# One Nanobody, One Target: Reading an Interface Edit by Edit

The target is a DNA-binding MarR family transcriptional regulator from Sphingomonadaceae, possibly a single domain of it.

Target sequence: MDVQAYEAPLTKWKATVLDYVRSGVPDLTNRQMALLMLIHMDEGPHTIRGVAKLLKVTKPVITRALNRLTDLRLARRAPNPADKRDVFAVATPEGAEFLQKLQRLSLGHA

Starting nanobody, the binder: EVQLVESGGGVVQPGGSLRLSCVASRIFSRNYVMAWYRQTPGNQRDWLATIFGRSNTSYADSVKGRFTVSRDNAKNTVYLQMNSLRPEDTALYYCRDEGTGYWGQGTLVTVSS

Backbone model:
């Protein structure tokens, strides 16, 4: 059987990824992008433990992803007084703007 | 630039109520996280309550059942309803945008007989 061609949704995604790279913004892993989107698009509270459970990964994986996002100012830690061994991951203006830029790149290929 | 302005502080008798407001000049997301803190002279700011997004809330044990945080997104405003006030609630009250780390200037609450 011949190899099937890729469908339009994937080819649009490829174009978006290429434009993302060309834009020169920081390159995020899939885990970092998922964390960023959860924090900014879903109602909190978001905790390292909660996100780790949701994504079916370990807490250190989310900790490292959150470290990267906070270094870039795309997310921020806030105190969790109810559980001092855990922190809230909260949305930032810079993270919201990053996702709006990603949305604009995606819409440019519609 | 986000600016936060608290209001609604004043003098009230023990057992009384006050409603504090925190107005943000703009919001960057419907998922912004706002918190209330208070400070007495010579002490660090104490966390009181946090509101996540539209309705999810968390409270310090010292105010649970007496204080309620809420928001009105149409007005970019977060509220702290304070009931059954006690002299030890006398403090300067601050709101904080946890996404930016910015503080308001504070509003003074005095509870005295």
């Amino acid at each position: 059987m011949d190899v099937q061609a890729y469908e339009a949704p994937l080819t649009k995604w490829k174009a978006t990824v290429l434009d993302y790279v060309r834009s020169g913004v920081p390159d995020l892993t899939n885990r970092q992008m998922a964390l960023l989107m959860l924090i900014h698009m879903d109602e909190g509270p978001h905790t390292i433990r909660g996100v780790a459970k949701l994504l079916k990964v370990t807490k250190p994986v989310i900790t490292r992803a959150l470290n990267r996002l906070t270094d870039l100012r795309l997310a921020r830690r806030a105190p969790n007084p109810a559980d001092k061994r855990d922190v809230f991951a909260v949305a930032t203006p810079e993270g919201a703007e990053f996702l709006q830029k990603l949305q604009r790149l995606s819409l440019g290929h519609a | 630039e986000v600016q936060l302005v608290e209001s609604g502080g004043g003098v009230v008798q023990p057992g009384g109520s006050l409603r504090l407001s925190c107005v943000a000049s703009r919001i960057f997301s419907r998922n912004y996280v706002m918190a209330w803190y208070r400070q007495t002279p010579g002490n660090q700011r104490d966390w009181l309550a946090t509101i996540f997004g539209r309705s999810n809330t968390s409270y310090a044990d010292s105010v649970k059942g007496r204080f309620t945080v809420s928001r009105d997104n149409a007005k970019n405003t977060v509220y702290l309803q304070m009931n059954s006030l006690r002299p030890e609630d006398t403090a300067l009250y601050y709101c904080r945008d946890e996404g930016t780390g910015y503080w308001g200037q504070g509003t003074l609450v005095t509870v005295s007989s």

Everything said here about structure and binding is a structure prediction model's reasonable guess, not a laboratory measurement.

## Arg54Lys

Start in the binder's second loop, CDR2. Arg54 makes a hydrogen bond through its backbone to the target's Glu43. Is Arg54Lys an upgrade?

No, it is more of a sidegrade: predicted binding is about the same, and the working design stays as it was. Lys54 only grazes Glu43. Both side chains are positively charged, which probably suits an acidic neighbor either way.

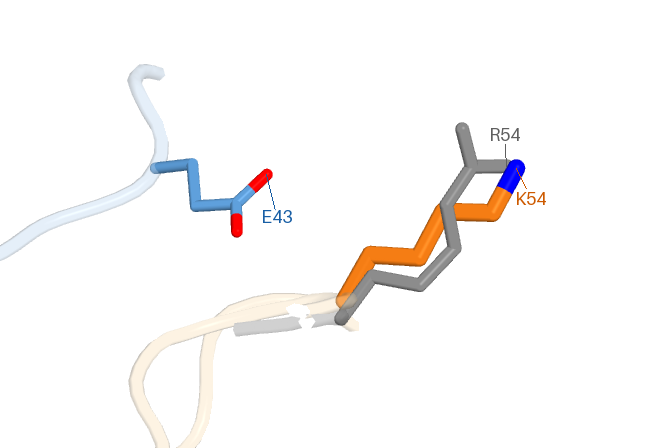
Close-up of Arg54Lys, with the old side chain in gray, the new one in orange and the target's Glu43 in blue. These views use one predicted model apiece and draw its polar contacts as dashes; a bond that most other predictions lack is treated as absent in the text.

## Phe52Thr

Two positions back, still in CDR2, the binder's Phe52 lies against Gly44, Pro45 and Phe88 of the target. Might you tell me whether Phe52Thr makes this a weaker binder?

Yes, and by a wide margin, the model expects. The replacement is dropped. The model can no longer place residue 52 with any certainty. Threonine is smaller and more polar, so it likely cannot fill the greasy spot that the aromatic ring covered.

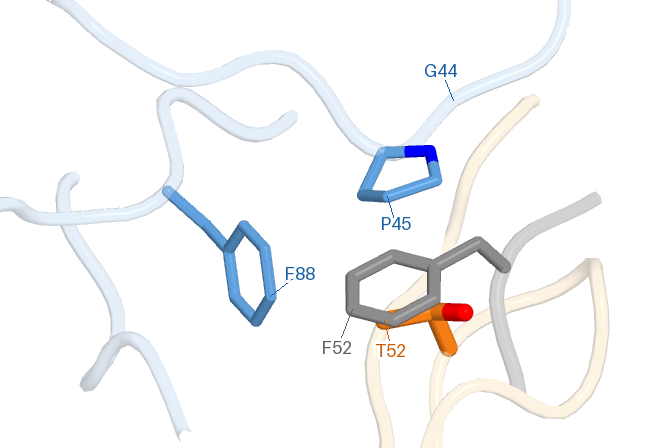
Close-up of Phe52Thr beside the target's Gly44, Pro45 and Phe88.

## Asn31Ile + Phe52Ile

Now two replacements at once. In CDR1, the binder's Asn31 uses its side chain to hydrogen-bond the backbone of the target's His40 and Asp42. Phe52 still covers Gly44, Pro45 and Phe88. Does the Asn31Ile + Phe52Ile variant outperform the working design?

No, it is predicted to underperform badly, and the working design is kept. Neither isoleucine gets a reliable placement. Isoleucine's side chain cannot hydrogen-bond, which probably hurts at position 31, but the pair does not tell us how to divide the blame.

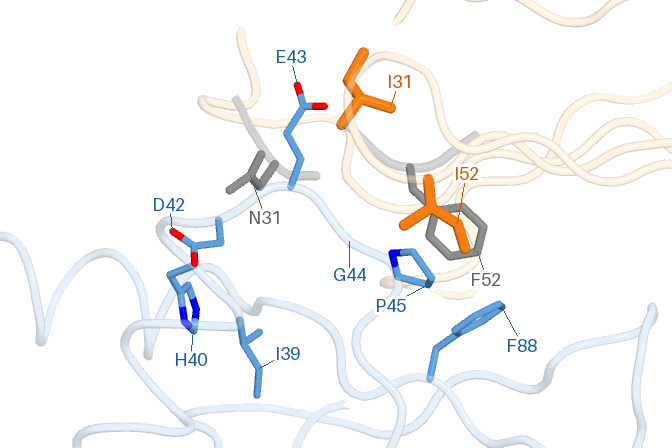
Close-up of Asn31Ile and Phe52Ile, with the target's Ile39, His40, Asp42, Glu43, Gly44, Pro45 and Phe88.

## Gly99Lys

Move to CDR3. The binder's Gly99 sits lightly near the target's Arg76, Val90, Ala91, Thr92 and Pro93. Is binding lost with Gly99Lys?

Yes, predicted binding declines steeply, and the glycine stays. The model finds no dependable position for Lys99. A long, positively charged side chain near the target's Arg76 is probably both too large and wrongly charged.

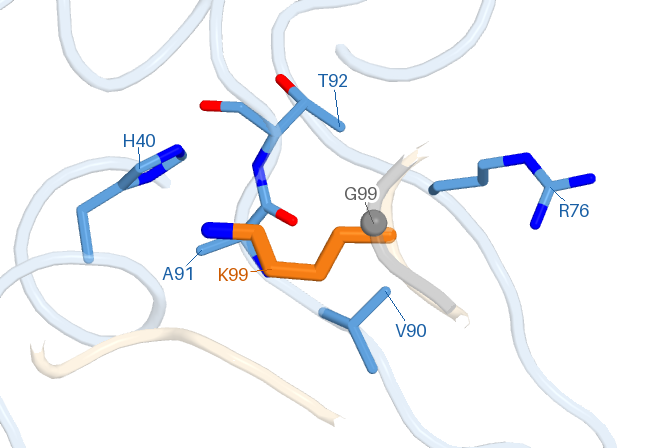
Close-up of Gly99Lys, the variant laid onto the earlier design's pose, with the target's His40, Arg76, Val90, Ala91 and Thr92.

## Asn31Asp

Back to the binder's Asn31, this time alone, with its side-chain hydrogen bonds to the backbone of His40 and Asp42. Aspartate is nearly the same size but negatively charged. Is Asn31Asp an upgrade?

No, it is a predicted downgrade, and it is not carried forward. Asp31 rests against the target's His40 and Ala91 instead, while the binder's Phe28 loses Ala91, Thr92 and Pro93. A negative charge is likely unwelcome so near the target's acidic Asp42 and Glu43.

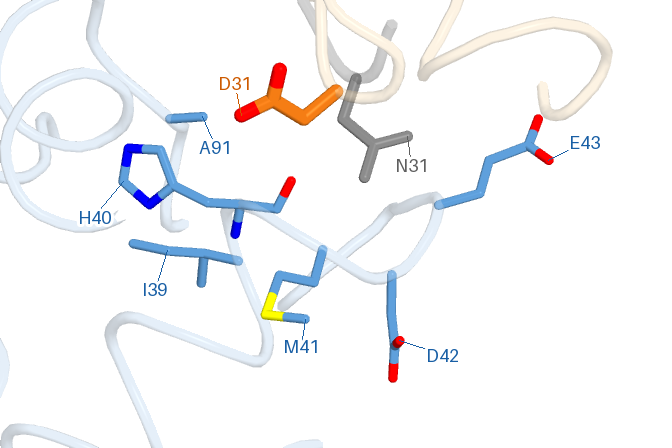
Close-up of Asn31Asp, with the target's Ile39, His40, Met41, Asp42, Glu43 and Ala91.

## Phe28Asp + Val33Thr

Two CDR1 positions change together. The binder's Phe28 lies against the target's Ala91, Thr92 and Pro93, and its Val33 against Val90. I wonder whether Phe28Asp + Val33Thr makes this a weaker binder?

Not weaker; stronger, by the model's estimate. Both replacements enter the working design. Asp28 makes no steady contact with the target, while Thr33 keeps its place on Val90. The contacts don't explain the gain, and the pair doesn't show which replacement earned it.

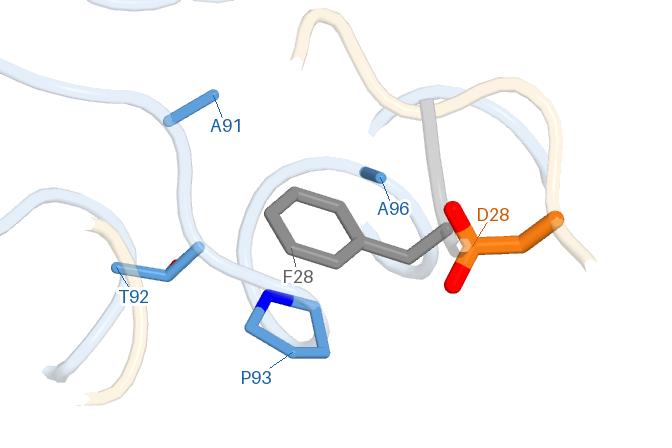
Close-up of Phe28Asp, with the target's Ala91, Thr92, Pro93 and Ala96.

## Arg30Ser + Arg54Asn

In the working design, the binder's Arg30 in CDR1 lies along Ala91, Thr92 and Pro93 of the target, and Arg54 keeps its backbone hydrogen bond to Glu43. Does Arg30Ser + Arg54Asn outperform it?

No, it is predicted to fall far behind, and both arginines remain. Neither new residue is placed with confidence. Both replacements remove a positive charge and shorten the side chain, which may cost contact, though their separate shares are unknown.

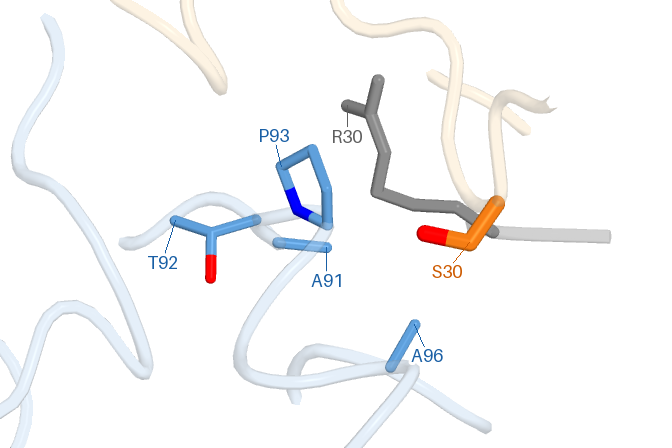
Close-up of Arg30Ser, with the target's Ala91, Thr92, Pro93 and Ala96.

## Thr33Gly + Ser55Lys

The binder's Thr33 rests on the target's Val90. Ser55, in CDR2, hydrogen-bonds Glu43 through both its backbone and its side chain. A lysine there would bring a positive charge to an acidic residue. Is binding lost with Thr33Gly + Ser55Lys?

Yes, the model expects a severe decline, and the working design stands. It cannot settle either new residue. Glycine has no side chain to cover Val90, and lysine is much bulkier than serine; either could plausibly be at fault.

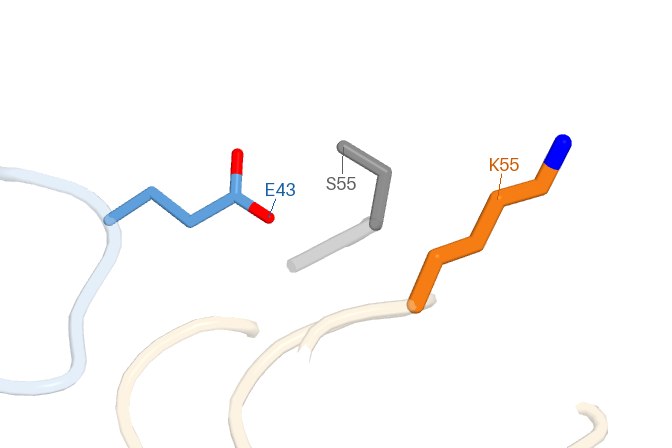
Close-up of Ser55Lys beside the target's Glu43.

## Phe52Tyr + Gly99Ser

Here are two gentler changes at familiar places: the binder's Phe52, against Gly44, Pro45 and Phe88, and its Gly99, close to the target's Arg76 and the stretch from Val90 to Pro93. Is Phe52Tyr + Gly99Ser an upgrade?

No, it is a heavy downgrade in the prediction, and neither change is kept. Both residues lose a trustworthy placement. Tyrosine keeps the ring but adds a polar group, and serine adds bulk to glycine; either might disturb a close fit.

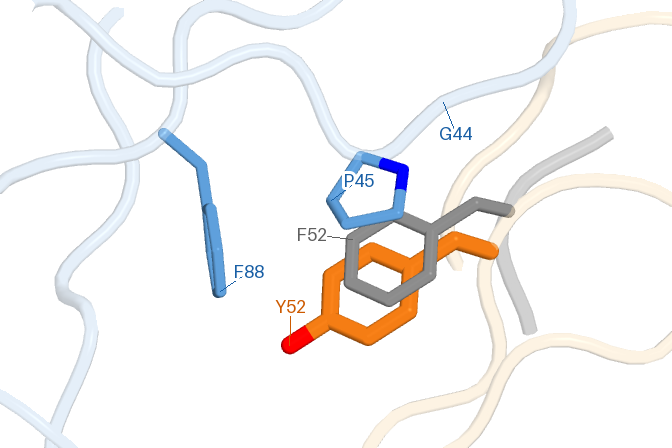
Close-up of Phe52Tyr, with the target's Gly44, Pro45 and Phe88.

## Thr33Met + Arg54Met

The binder's Thr33 sits against Val90, and Arg54 holds Glu43 through its backbone. Methionine offers a larger greasy surface. Could you tell me whether Thr33Met + Arg54Met weakens the binder?

Yes, it is predicted to be much weaker, so the working design is unchanged. Yet Met33 reaches Ala78, Phe88 and Val90, and Met54 keeps the backbone bond. Elsewhere, the binder's Asn31 loses hydrogen bonds to the backbone of Ile39 and Asp42, and Ser55 loses one to Glu43. Perhaps the bulkier methionine at 33 gains its contacts at its neighbors' expense.

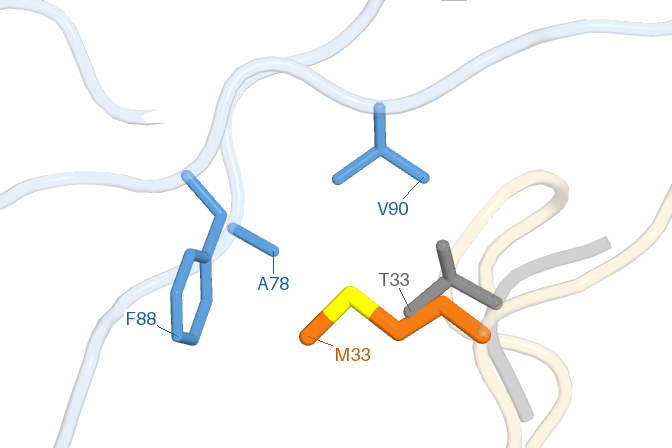
Close-up of Thr33Met, with the target's Ala78, Phe88 and Val90.

## Arg26Lys + Gly53Asn

The binder's Arg26, in CDR1, lies against the target's Pro93, while Gly53, in CDR2, only brushes Glu43. Does Arg26Lys + Gly53Asn outperform the working design?

No, it is expected to underperform, and it is set aside. Asn53 does gain hydrogen bonds to the backbone of Asp42 and Gly44, and it touches Glu43, as Arg54 now does. But Lys26 has no steady contact, and Asn31 loses His40 and its bonds to Ile39 and Asp42. New contacts, it seems, need not repay the lost ones.

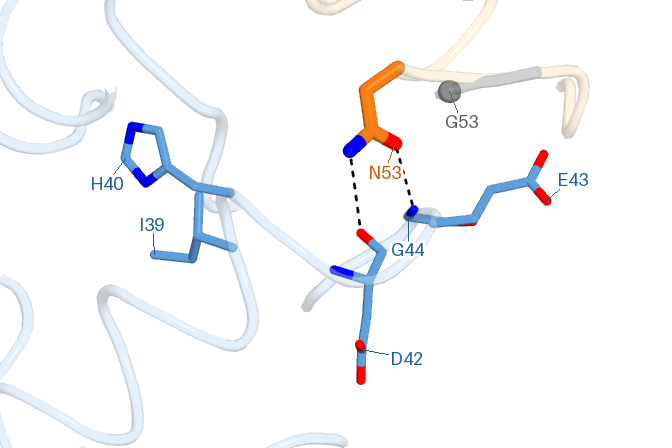
Close-up of Gly53Asn, with the target's Ile39, His40, Asp42, Glu43 and Gly44.

## Gly53Arg

The same glycine, now alone: the binder's Gly53 just brushes Glu43, and arginine would bring the opposite charge. Is binding lost with Gly53Arg?

Yes, predicted binding drops sharply, and Gly53 stays. The model has no firm position for Arg53. The favorable charge doesn't rescue it, so the likely trouble is size: a long side chain where there was none.

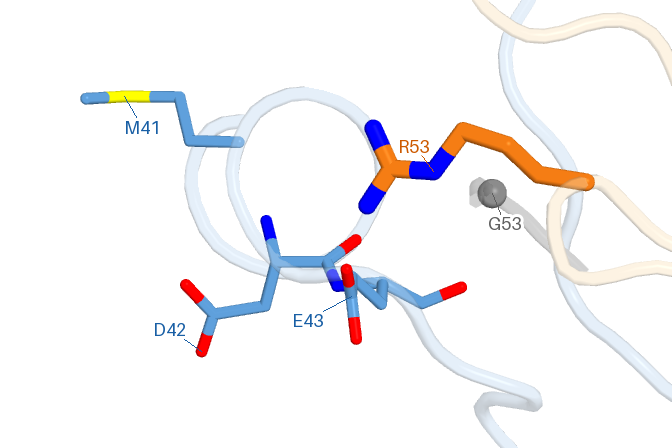
Close-up of Gly53Arg, with the target's Met41, Asp42 and Glu43.

## Arg26Gly

The binder's Arg26 also gets a test of its own. It rests against the target's Pro93. Is Arg26Gly an upgrade?

No, it is a predicted downgrade, and the arginine is retained. Gly26 has no steady contact with the target. With no side chain, glycine probably cannot replace the surface that arginine laid on the proline.

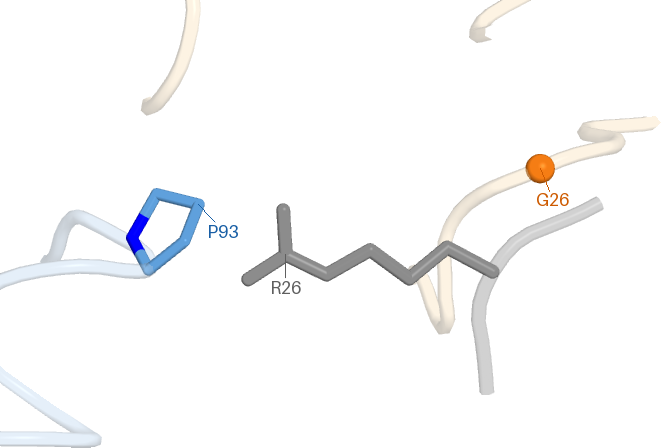
Close-up of Arg26Gly beside the target's Pro93.

## Ser58Gln

At the end of CDR2, the binder's Ser58 makes no steady contact with the target. Glutamine is also polar and uncharged, but longer. Does Ser58Gln make the binder weaker?

Not weaker; stronger, the model predicts, and Gln58 joins the working design. It hydrogen-bonds the target's Asn80. The added length likely lets a polar side chain reach a polar partner, and as the only replacement here, it owns the gain.

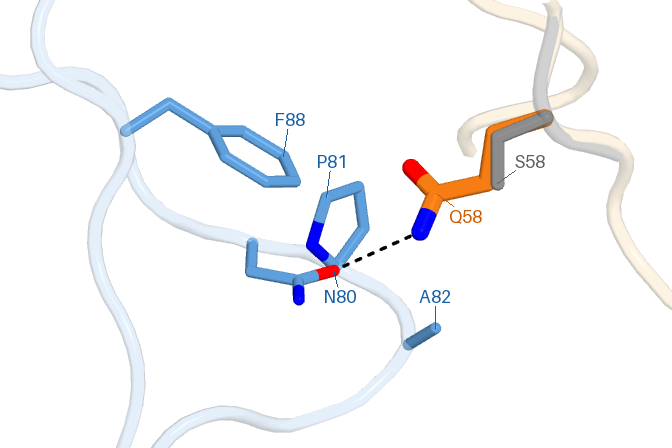
Close-up of Ser58Gln, with the target's Asn80, Pro81, Ala82 and Phe88.

## Asp28Phe + Tyr32Asn

Return to CDR1, where neither Asp28 nor Tyr32 of the binder has a steady contact with the target. One replacement restores the original phenylalanine; the other swaps a large ring for a small polar group. Does Asp28Phe + Tyr32Asn outperform the working design?

Yes, it is predicted to outperform, and both replacements are carried forward. Phe28 again covers Ala91, Thr92 and Pro93, while Asn32 merely skims Ala91. Asn31 shifts too, gaining the backbone of Met41 but losing that of Ile39 and Asp42. The recovered greasy contact may help, but Tyr32Asn could matter as much.

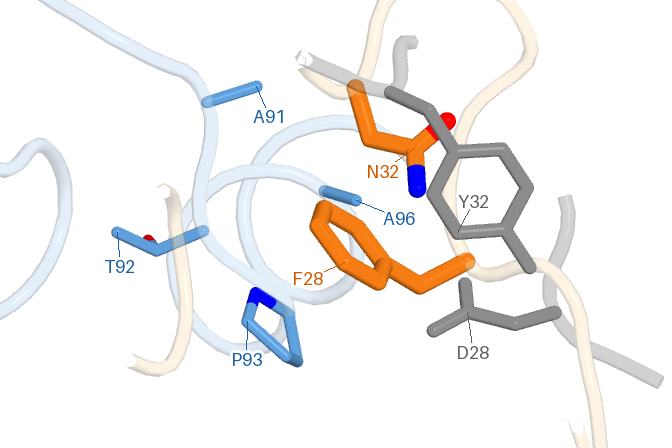
Close-up of Asp28Phe and Tyr32Asn, with the target's Ala91, Thr92, Pro93 and Ala96.

## Phe52Gly + Arg96Tyr

The binder's Phe52 still covers Gly44, Pro45 and Phe88. Arg96, in CDR3, sits near the target's Arg76, like charge facing like. Is binding lost with Phe52Gly + Arg96Tyr?

Yes, the predicted loss is large, and the working design holds. Neither new residue is placed reliably. Glycine leaves nothing to cover the greasy patch, a likely cause, though whether Arg96Tyr helps or harms stays hidden.

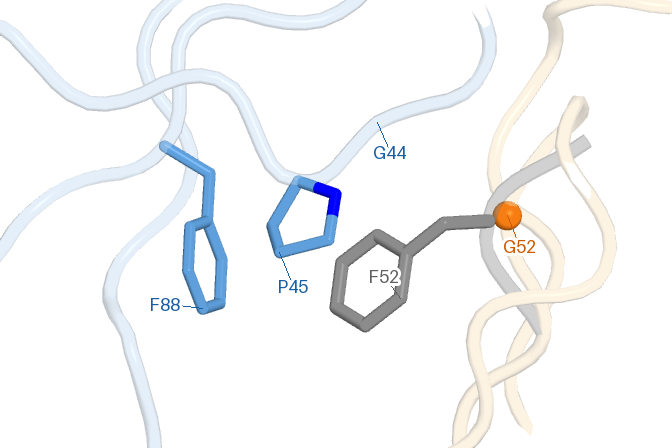
Close-up of Phe52Gly, the variant laid onto the earlier design's pose, with the target's Gly44, Pro45 and Phe88.

## Arg96Lys + Thr100Glu

In CDR3, the binder's Arg96 faces the like-charged Arg76, and Thr100 lies against the target's Pro93. Is Arg96Lys + Thr100Glu an upgrade?

No, it is a downgrade by prediction, and neither replacement is kept. Lys96 has no steady contact, while Glu100 still rests on Pro93. These contacts don't account for the loss.

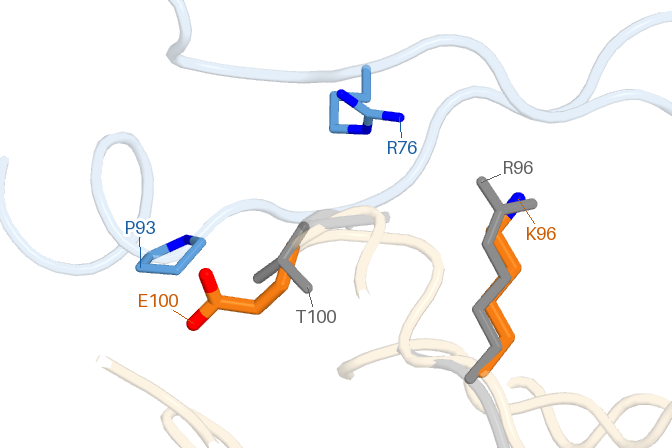
Close-up of Arg96Lys and Thr100Glu, with the target's Arg76 and Pro93.

## The best design

The best design is therefore the one carrying Tyr32Asn, Val33Thr and Ser58Gln, with Phe28 back as it began. It is predicted to bind far better than the start.

Final nanobody: EVQLVESGGGVVQPGGSLRLSCVASRIFSRNNTMAWYRQTPGNQRDWLATIFGRSNTQYADSVKGRFTVSRDNAKNTVYLQMNSLRPEDTALYYCRDEGTGYWGQGTLVTVSS

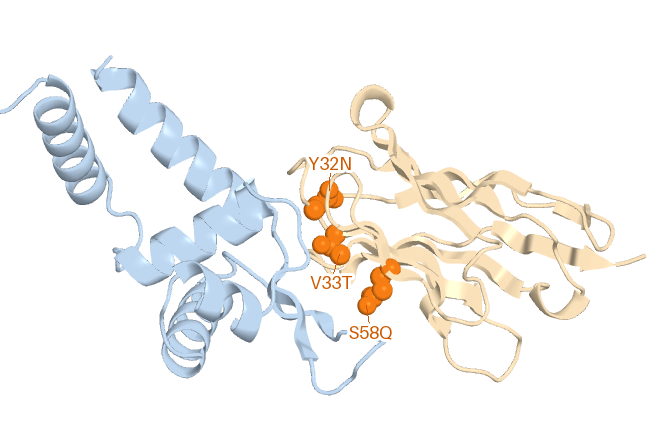
The whole final complex, target in pale blue and binder in pale orange, with side chains that differ from the start as orange spheres.

## What this target wants from a binder

The predictions favor a large, greasy aromatic at binder position 52, over the target's Gly44, Pro45 and Phe88. Threonine alone fails there; isoleucine, tyrosine and glycine fail only in company. Position 31 favors a neutral, hydrogen-bonding asparagine facing the backbone around His40, and a negative charge there is best avoided.

Positions 53 and 99 favor glycine: a long, charged side chain at either is predicted to be very costly. Arginine at 26 suits Pro93, and glutamine at 58 suits Asn80. At 54, lysine matches arginine, while asparagine and methionine appear only in losing pairs.

Some lessons stay open. Threonine at 33 and asparagine at 32 arrived in winning pairs, so their own worth is unproven. Position 28 improved in company both as aspartate and as phenylalanine. And a new contact is no guarantee: the predictions favor additions that leave the neighbors' contacts intact.